A tryptophan, set in a loop and followed closely by a proline and a leucine, is the most distinctive residue of the site considered here on the lambda phage tail tube protein N-terminal domain-containing protein. The site also takes in helical and strand residues and a second stretch of loop. A minibinder of 68 residues, arranged in three helices, was edited against this target, each design being made from the current lead. All structures and binding outcomes described here were computed, and none was measured.

Target sequence: MVGTPRTGFGALLQKGDGASPENFVSILGIKSISGPDISRDTHDTTDMLQADQFRRFIGGLVDGGSVSFDANWLPLDPTQNQDEGGLMAEFDKESCESSGNWRIVTPSCPGEDEVSVDFAGVLSGSSFEIPMDDLMAFTGEIKVSGRVALDITTAA

Starting binder sequence: SRAANREFNLAMAAAQERMERLPPEQKIELKQILQEELAKAKAQPGASMRSQRQALLDAMQRYFRENQ

Modelled complex:
């Protein structure tokens, strides 16, 4: 696959509905998406019997990190508001049901494969912003839980 | 409830539209009030996203009543 650099314009943040097969809905109003900031713990295995003086490590657990986003606030949009399945409704869920499935879909040109970053996560935070020179907005943070997967949907 | 959520969403959308139509000086004044009210709401014990949104709506509606 030949990769072409792209701006972030046209990227989508999508939220799954939990169905089988699962349906994903694009969150309207997204201005920017950052992450996931994946990291791995390391564990020092250096000992006094090594043949050299360099530290040695093995990898530990992988943390999927967090995804952050900024959005214009659209109170009537069911993807954002308190309607069933909207972002604000996520804060009303009980802890055992708070994890959902999410996707970040990269922009693609017609005829190109579509690439997404798929992950499970919890909408863990949000903050409202009141810019003097722009529309009202909010930020959100999704704490990734489990694997982050790259998925490729082949162009028709 | 769904009915209460829908009523809130409609009120919020209407308030935002009305704010955007205000004269520039009043829009700036209202946005400053909203920034202050949001900060107060966040500082309250037990603050939630719902309480913050309600504080913003209440502040906008109060402003519109006082500046009709």
């Amino acid at each position: 696959m030949v990769g072409t650099p792209r701006t972030g314009f046209g990227a989508l943040l999508q939220k799954g509905d939990g169905a089988s097969p699962e349906n994903f809905v694009s969150i309207l109003g997204i201005k920017s998406i950052s992450g996931p900031d994946i990291s791995r713990d390391t564990h020092d295995t250096t000992d006094m019997l090594q043949a050299d003086q360099f530290r040695r490590f093995i990898g530990g657990l992988v943390d999927g990190g967090s995804v952050s986003f900024d959005a214009n606030w659209l109170p009537l949009d069911p993807t954002q508001n308190q309607d069933e399945g909207g972002l604000m409704a996520e804060f009303d869920k009980e802890s055992c049901e708070s994890s959902g499935n999410w996707r970040i879909v990269t922009p693609s040109c017609p005829g190109e494969d579509e690439v997404s970053v798929d992950f499970a996560g919890v909408l863990s935070g949000s903050s409202f912003e009141i810019p003097m020179d722009d529309l009202m907005a909010f930020t959100g943070e999704i704490k990734v839980s489990g694997r982050v997967a790259l998925d490729i949907t082949t162009a028709a | 409830s769904r009915a209460a959520n829908r009523e809130f969403n409609l009120a919020m959308a209407a308030a935002q539209e009305r704010m955007e139509r205000l004269p520039p000086e009043q829009k700036i004044e209202l946005k400053q009030i909203l920034q202050e009210e949001l900060a107060k709401a966040k500082a309250q014990p037990g603050a939630s996203m719902r309480s913050q949104r309600q504080a913003l709506l209440d502040a906008m509606q109060r402003y519109f009543r006082e500046n009709q």

The first design carried Asn9Asp in helix 1. The starting binder had no reliable placement on the target, so Asn9 had no assignable partners. The design came out behind in the prediction. It too lacked a dependable pose, leaving no contacts to explain the difference.

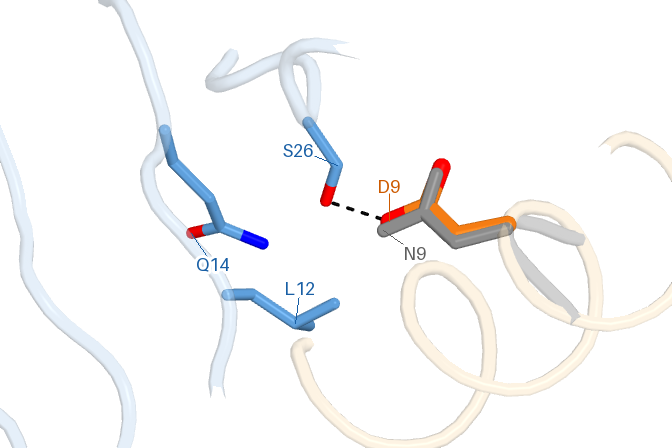
Asn9Asp near target Leu12, Gln14 and Ser26, with the old binder laid onto the new pose, the old side chain in gray, the new one in orange and target residues in blue. Here and below, any dashes link polar atoms that lie close in one sampled model; only those that persist from model to model count as bonds in the text.

Arg53Met replaced a charged residue of helix 3, likewise without known partners. Computed binding went up sharply, and this design became the current lead. The binder now took a defined position, with Met53 against target Trp73 and Phe128. A flexible, nonpolar side chain probably suited these aromatic rings better than arginine, whose charge is costly to bury.

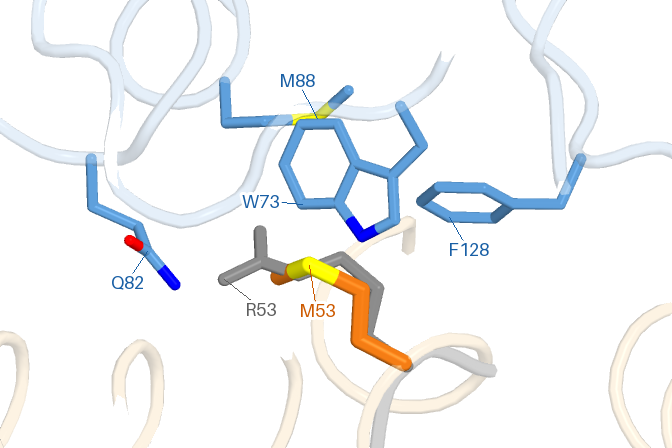
Arg53Met with target Trp73, Gln82, Met88 and Phe128.

Met12Asn + Met53Leu altered two methionines, one in helix 1 resting on target Pro75 and the other on target Trp73 and Phe128. The result was a far poorer predicted binder, with no trustworthy pose. Polar asparagine may have removed a useful hydrophobic contact, or branched leucine may have fitted the rings badly; the two effects could not be separated.

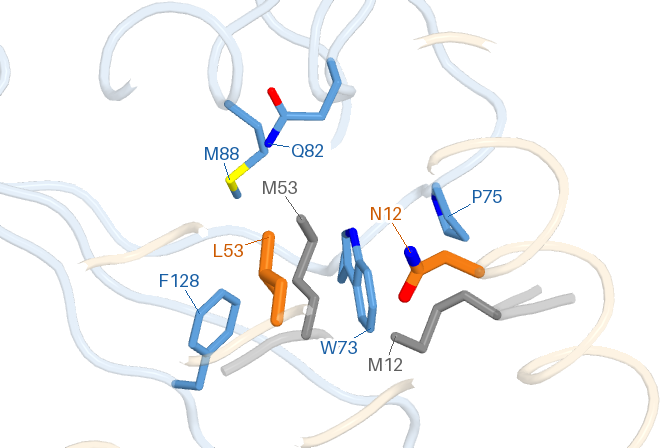
Met12Asn + Met53Leu with target Trp73, Pro75, Gln82, Met88 and Phe128.

Asn9Asp was next applied to the current lead, in which Asn9 lay against target Pro75 and hydrogen-bonded to target Gln82. Computed binding went down steeply, and the binder's position became uncertain. Since the two side chains are nearly the same size, the likely cause was the new negative charge close to target Asp83.

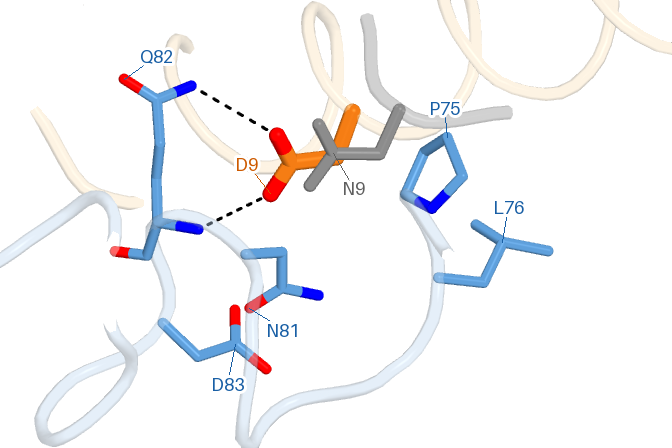
Asn9Asp with target Pro75, Leu76, Asn81, Gln82 and Asp83.

In Met12Phe + Ile28Val, the outgoing methionine had touched target Pro75, and the isoleucine, in helix 2, target Met132. This design came out ahead in the prediction, and both edits were carried forward. Phe12 reached target Trp73 and Met136 as well as Pro75, whereas Val28 only grazed target Met132. Binder Gln52 gained a hydrogen bond to the backbone of target Phe128, and binder Met60 took over from Gln16 and Met19 against target Met136. The broader ring plausibly covered the hydrophobic patch more fully, although this pair alone could not establish which edit mattered.

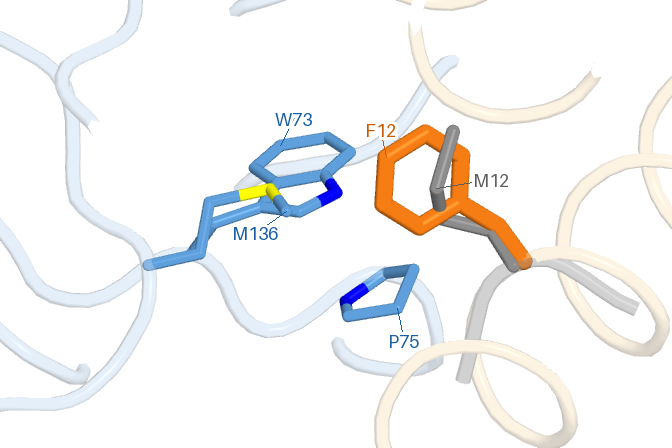
Met12Phe with target Trp73, Pro75 and Met136.

Asn9Asp + Arg50Gln changed the asparagine beside target Pro75 and Gln82 together with a helix 3 arginine that formed a salt bridge with target Asp92. The design fell far behind in the prediction and could not be placed reliably. Asp9 had previously been enough to do this alone, so little could be inferred about the salt bridge.

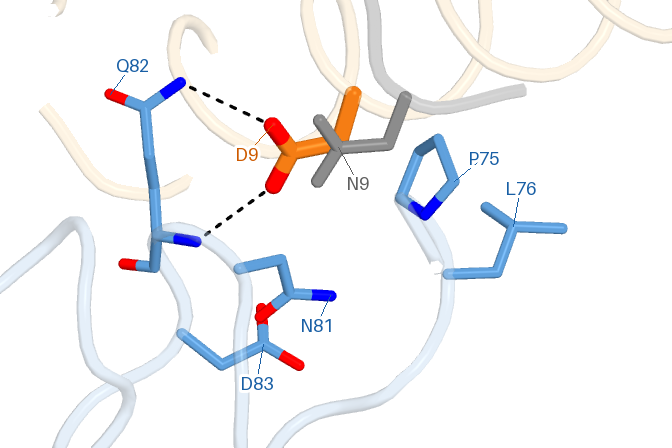
The Asn9Asp edit of the pair, with target Pro75, Leu76, Asn81, Gln82 and Asp83.

Leu10Ala + Leu34Met replaced leucines that met target Leu76 from helix 1 and target Ile130 from helix 2. Computed binding dropped a long way. Ala10 scarcely reached target Leu76, while Met34 stayed on target Ile130. The contacts of binder Glu20 and Met60 with target Leu135 and Met136 disappeared, as did the bond from binder Gln52 to the target backbone. Lost packing at position 10 was a plausible cause, though Met34 may also have shifted the fit.

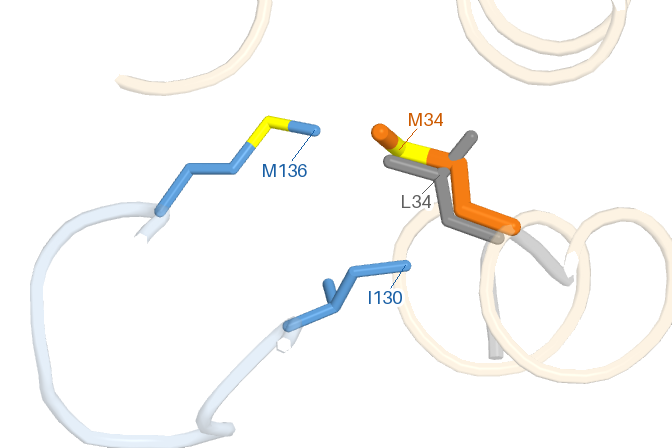
Leu34Met with target Ile130 and Met136.

Asn9Asp was then made alone in the lead containing Phe12, where Asn9 still engaged target Pro75 and Gln82. It gave a much poorer predicted binder with no settled pose. The wider packing at position 12 apparently could not offset an acidic residue here.

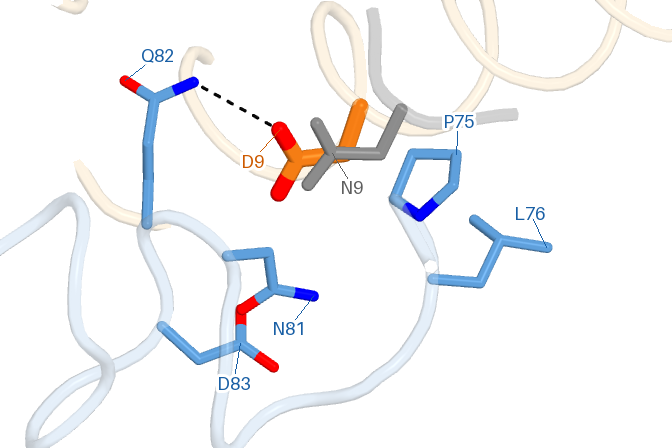
Asn9Asp beside target Pro75, Leu76, Asn81, Gln82 and Asp83.

Phe12Met removed the ring that spanned target Trp73, Pro75 and Met136, leaving binder Val28 in place. Computed binding went down. Met12 touched only target Pro75, binder Gln16 and Met19 returned to target Met136 in place of Met60, and binder Gln52 lost its bond to the target backbone. This reversal isolated the benefit of Phe12 and suggested that the ring also influenced how the helices were seated.

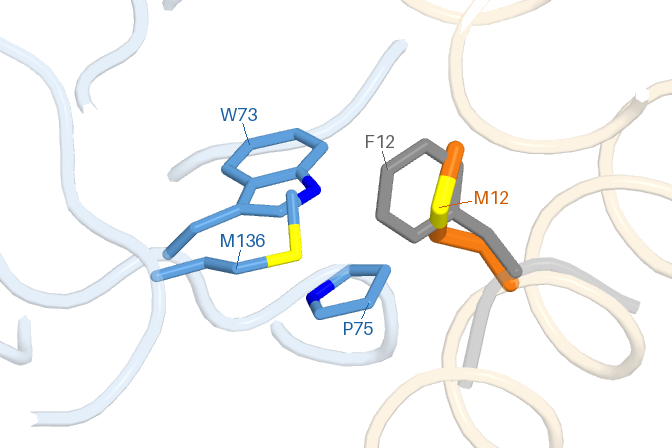
Phe12Met with target Trp73, Pro75 and Met136.

Leu56Phe introduced a ring into helix 3, where leucine had rested on target Phe128 and Ile130. The design came out far behind in the prediction, and no convincing pose remained. Although the surroundings were hydrophobic, there was probably too little room for a larger, rigid side chain.

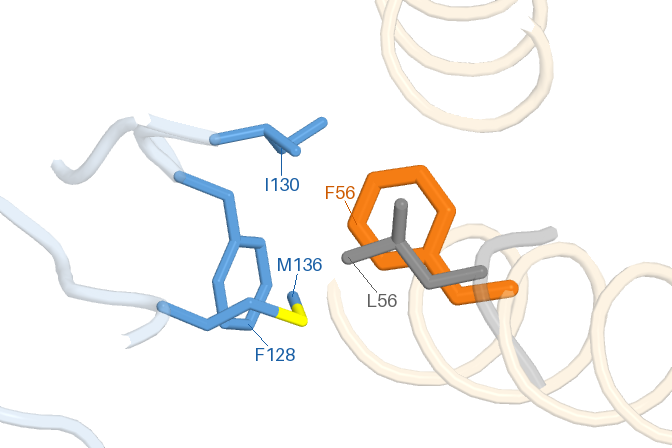
Leu56Phe with target Phe128, Ile130 and Met136.

Gln16Met exchanged a helix 1 amide lying against target Pro75 for a nonpolar side chain. Computed binding fell heavily, and the binder lost its defined placement. The contact with proline did not explain this, but the amide may have served a polar role at the edge of the patch.

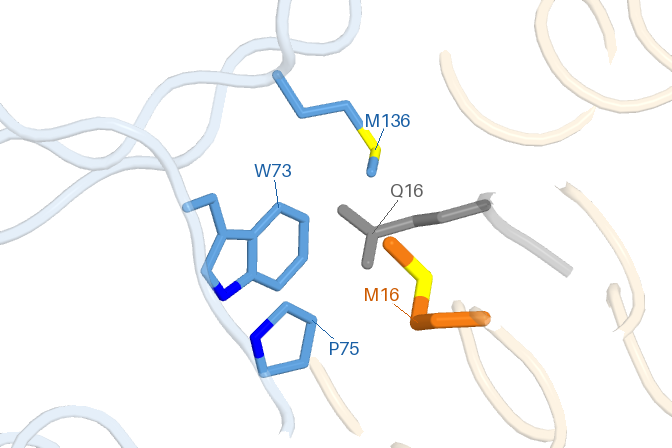
Gln16Met with target Trp73, Pro75 and Met136.

Leu34Val + Gln35Glu changed helix 2 neighbours that both touched target Ile130, with Gln35 also hydrogen-bonding to its backbone. This was a far poorer predicted binder, without a reliable pose. Valine may have been too short, or glutamate, which cannot donate a side-chain hydrogen bond when charged, may have been unwelcome beside an already acidic loop.

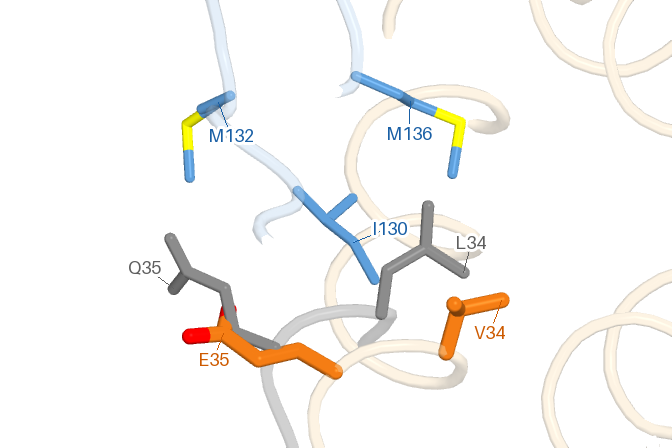
Leu34Val + Gln35Glu with target Ile130, Met132 and Met136.

Gln16Phe + Gln52Val replaced the glutamine on target Pro75 and the helix 3 glutamine that lay on target Phe128 and bonded to its backbone. The prediction put the design far behind and left its position unresolved. Valine could not supply that bond, and position 16 had again lost its amide, so either edit might have been responsible.

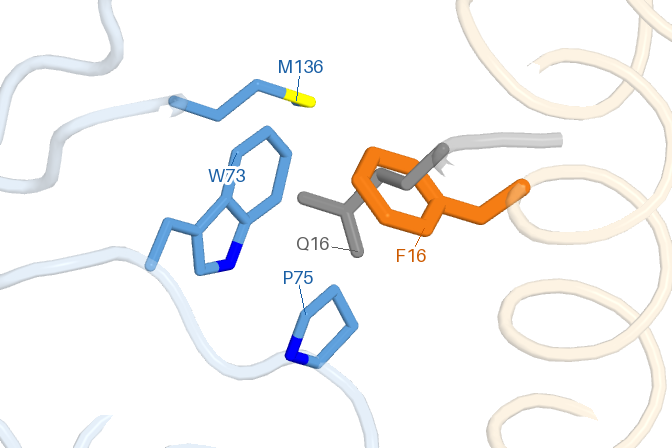
Gln16Phe with target Trp73, Pro75 and Met136.

Arg50Gln, now on its own, replaced the salt-bridge partner of target Asp92. Computed binding was essentially unchanged, and the current lead was retained. Gln50 made no persistent contact with the target. The salt bridge thus seemed dispensable, pointing to Asp9 as the main liability in the earlier pair.

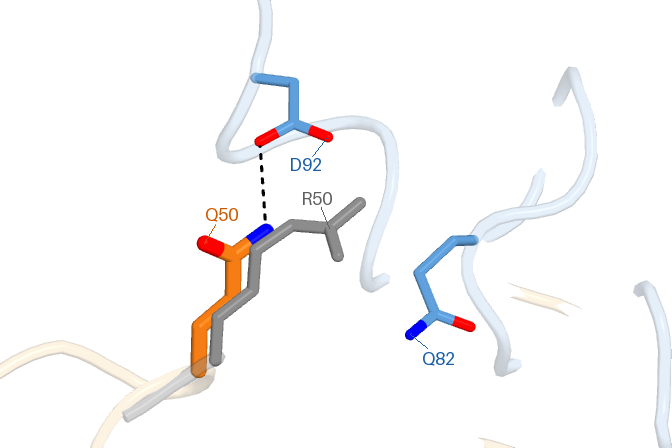
Arg50Gln with target Gln82 and Asp92.

Met19Leu + Gln35Arg altered a helix 1 methionine that only brushed target Met136 and the glutamine bonded to the backbone of target Ile130. The design was a better predicted binder and became the current lead. Leu19 remained marginal, while Arg35 kept the backbone bond and lay along both Ile130 and Met132 of the target. Binder Met49 also gained contact with target Phe138. A long, positive hydrogen-bond donor plausibly suited this acidic loop, but neither edit was tested alone.

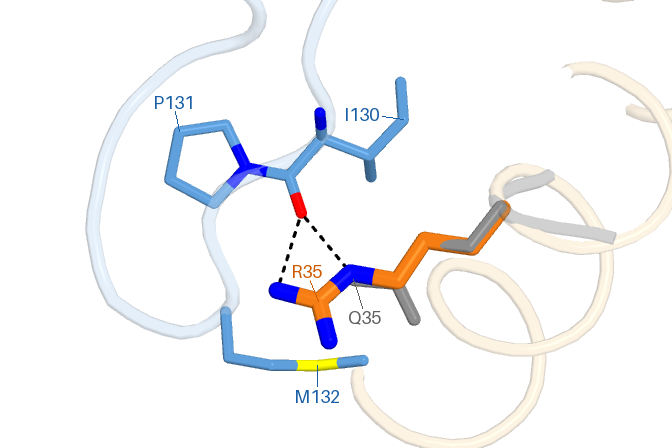
Gln35Arg with target Ile130, Pro131 and Met132.

Leu56Thr put a smaller, partly polar residue where leucine met target Phe128 and Ile130. It came out about level in the prediction and was not adopted. Thr56 kept target Phe128 and traded Ile130 for Met136, while binder Phe12, Val28 and Leu38 gained packing against target Phe128, Met132 and Glu129, respectively. The interface appeared able to settle around a smaller residue here, in contrast to phenylalanine.

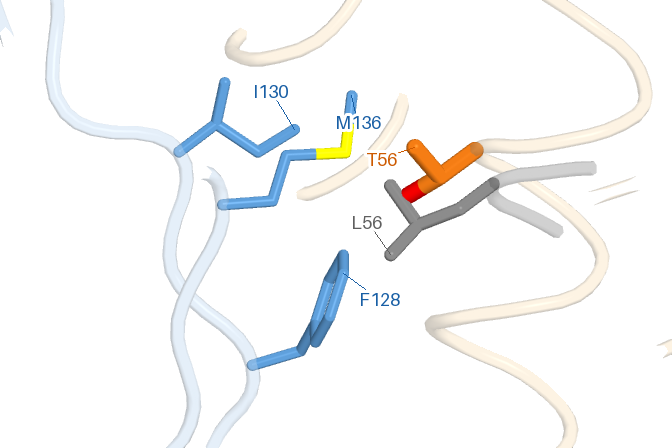
Leu56Thr with target Phe128, Ile130 and Met136.

Met49Ile changed a helix 3 residue nestled among target Met88, Phe91, Ser126, Ser127, Phe128 and Phe138. Computed binding held steady, and the current lead kept its methionine. Ile49 preserved all those partners except Phe138, and binder Arg50 picked up target Gln82. This pocket seemed to accept more than one hydrophobic shape.

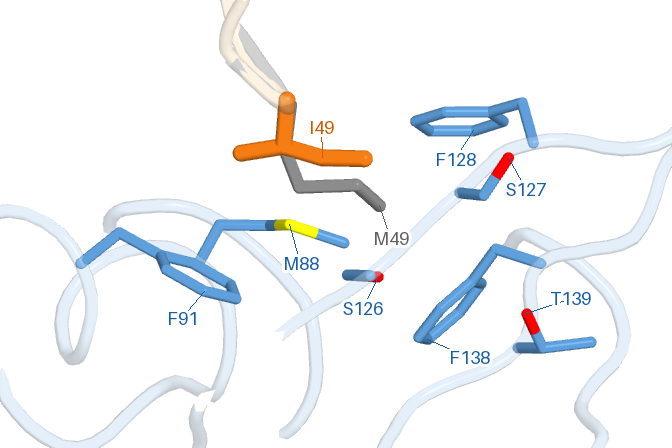
Met49Ile with target Met88, Phe91, Ser126, Ser127, Phe128, Phe138 and Thr139.

Asn9Asp was introduced into the lead bearing Leu19 and Arg35, again replacing the amide that met target Pro75 and Gln82. The design came out behind in the prediction. This time a pose survived, with Asp9 against target Asn81 and Gln82 and hydrogen-bonded to the latter's side chain and backbone. Binder Ala13 gained target Pro75, and binder Arg50 and Met53 gained target Gln82. However, Asp9 sat close to target Asp83, and repulsion between them probably outweighed these additions.

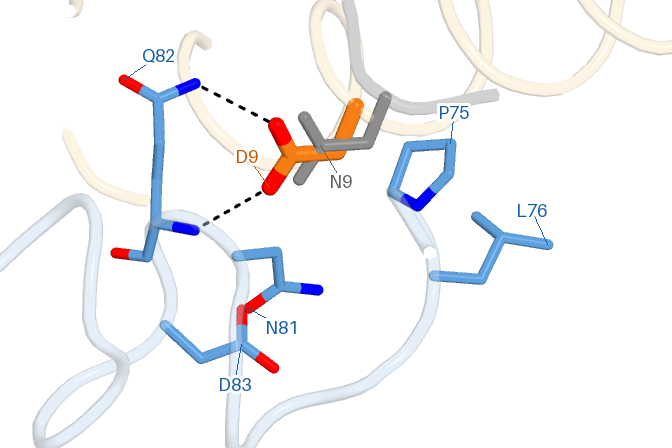
Asn9Asp among target Pro75, Leu76, Asn81, Gln82 and Asp83.

Lys31Leu + Leu34Asn replaced two helix 2 residues lying on target Ile130; the lysine also touched target Met132 and hydrogen-bonded to the target backbone at Pro131, Met132 and Asp134. Computed binding went down greatly, and the binder had no dependable placement. Leucine could not reproduce those bonds and asparagine offered less hydrophobic surface, so both may have contributed.

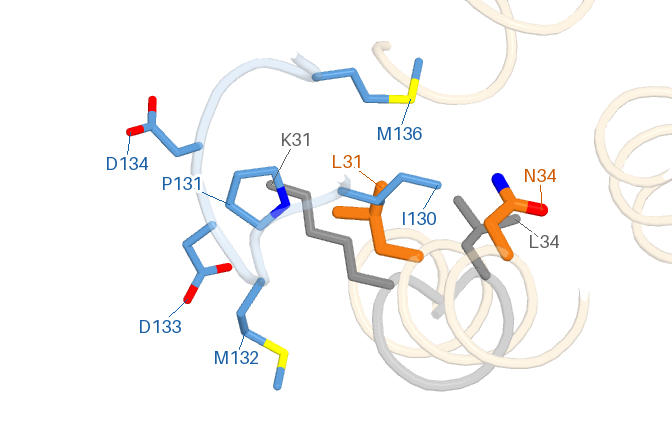
Lys31Leu + Leu34Asn with target Ile130, Pro131, Met132, Asp133, Asp134 and Met136.

The best design overall therefore carried Met12Phe + Met19Leu + Ile28Val + Gln35Arg + Arg53Met. It was a far better predicted binder than the start, with a confidently modelled interface.

Final binder sequence: SRAANREFNLAFAAAQERLERLPPEQKVELKQILREELAKAKAQPGASMRSQMQALLDAMQRYFRENQ

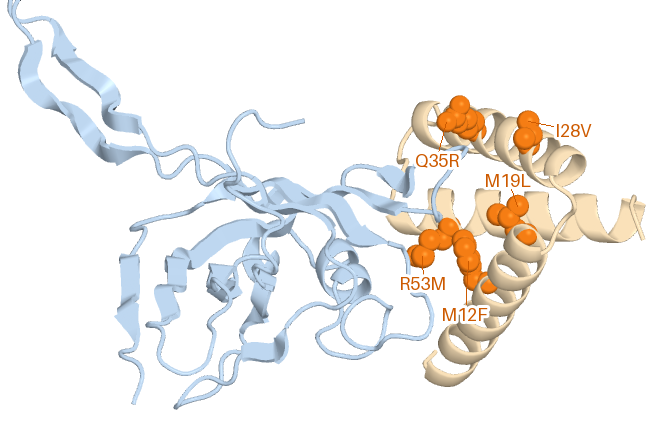
The whole final complex, with the target in pale blue, the binder in pale orange and the side chains that differ from the start as orange spheres.

Taken together, the predictions favored a hydrophobic centre over target Trp73 and Phe128, with the clearest support for methionine at binder position 53 and phenylalanine at 12. Beside these, position 49 accepted methionine or isoleucine, and position 56 leucine or threonine. Around that centre, the favored binder offered hydrogen-bonding side chains: Asn9 to target Gln82, Gln16 to the backbone of target Trp73, Lys42 and Gln52 to the backbone of target Phe128, and Lys31 and Arg35 to the backbone of the target loop from Ile130 to Asp134. Binder Leu10 and Leu34 covered target Leu76 and Ile130. Support for positions 10, 31, 34, 35 and 52 came only from paired edits, Lys42 was never varied, and the salt bridge from position 50 appeared optional.

The predictions disfavored aspartate at binder position 9, arginine at 53, a bulky ring at 56 and a nonpolar replacement at 16. Less certainly, they also argued against shortening the leucines at 10 and 34 or removing the hydrogen-bond donors at 31, 35 and 52.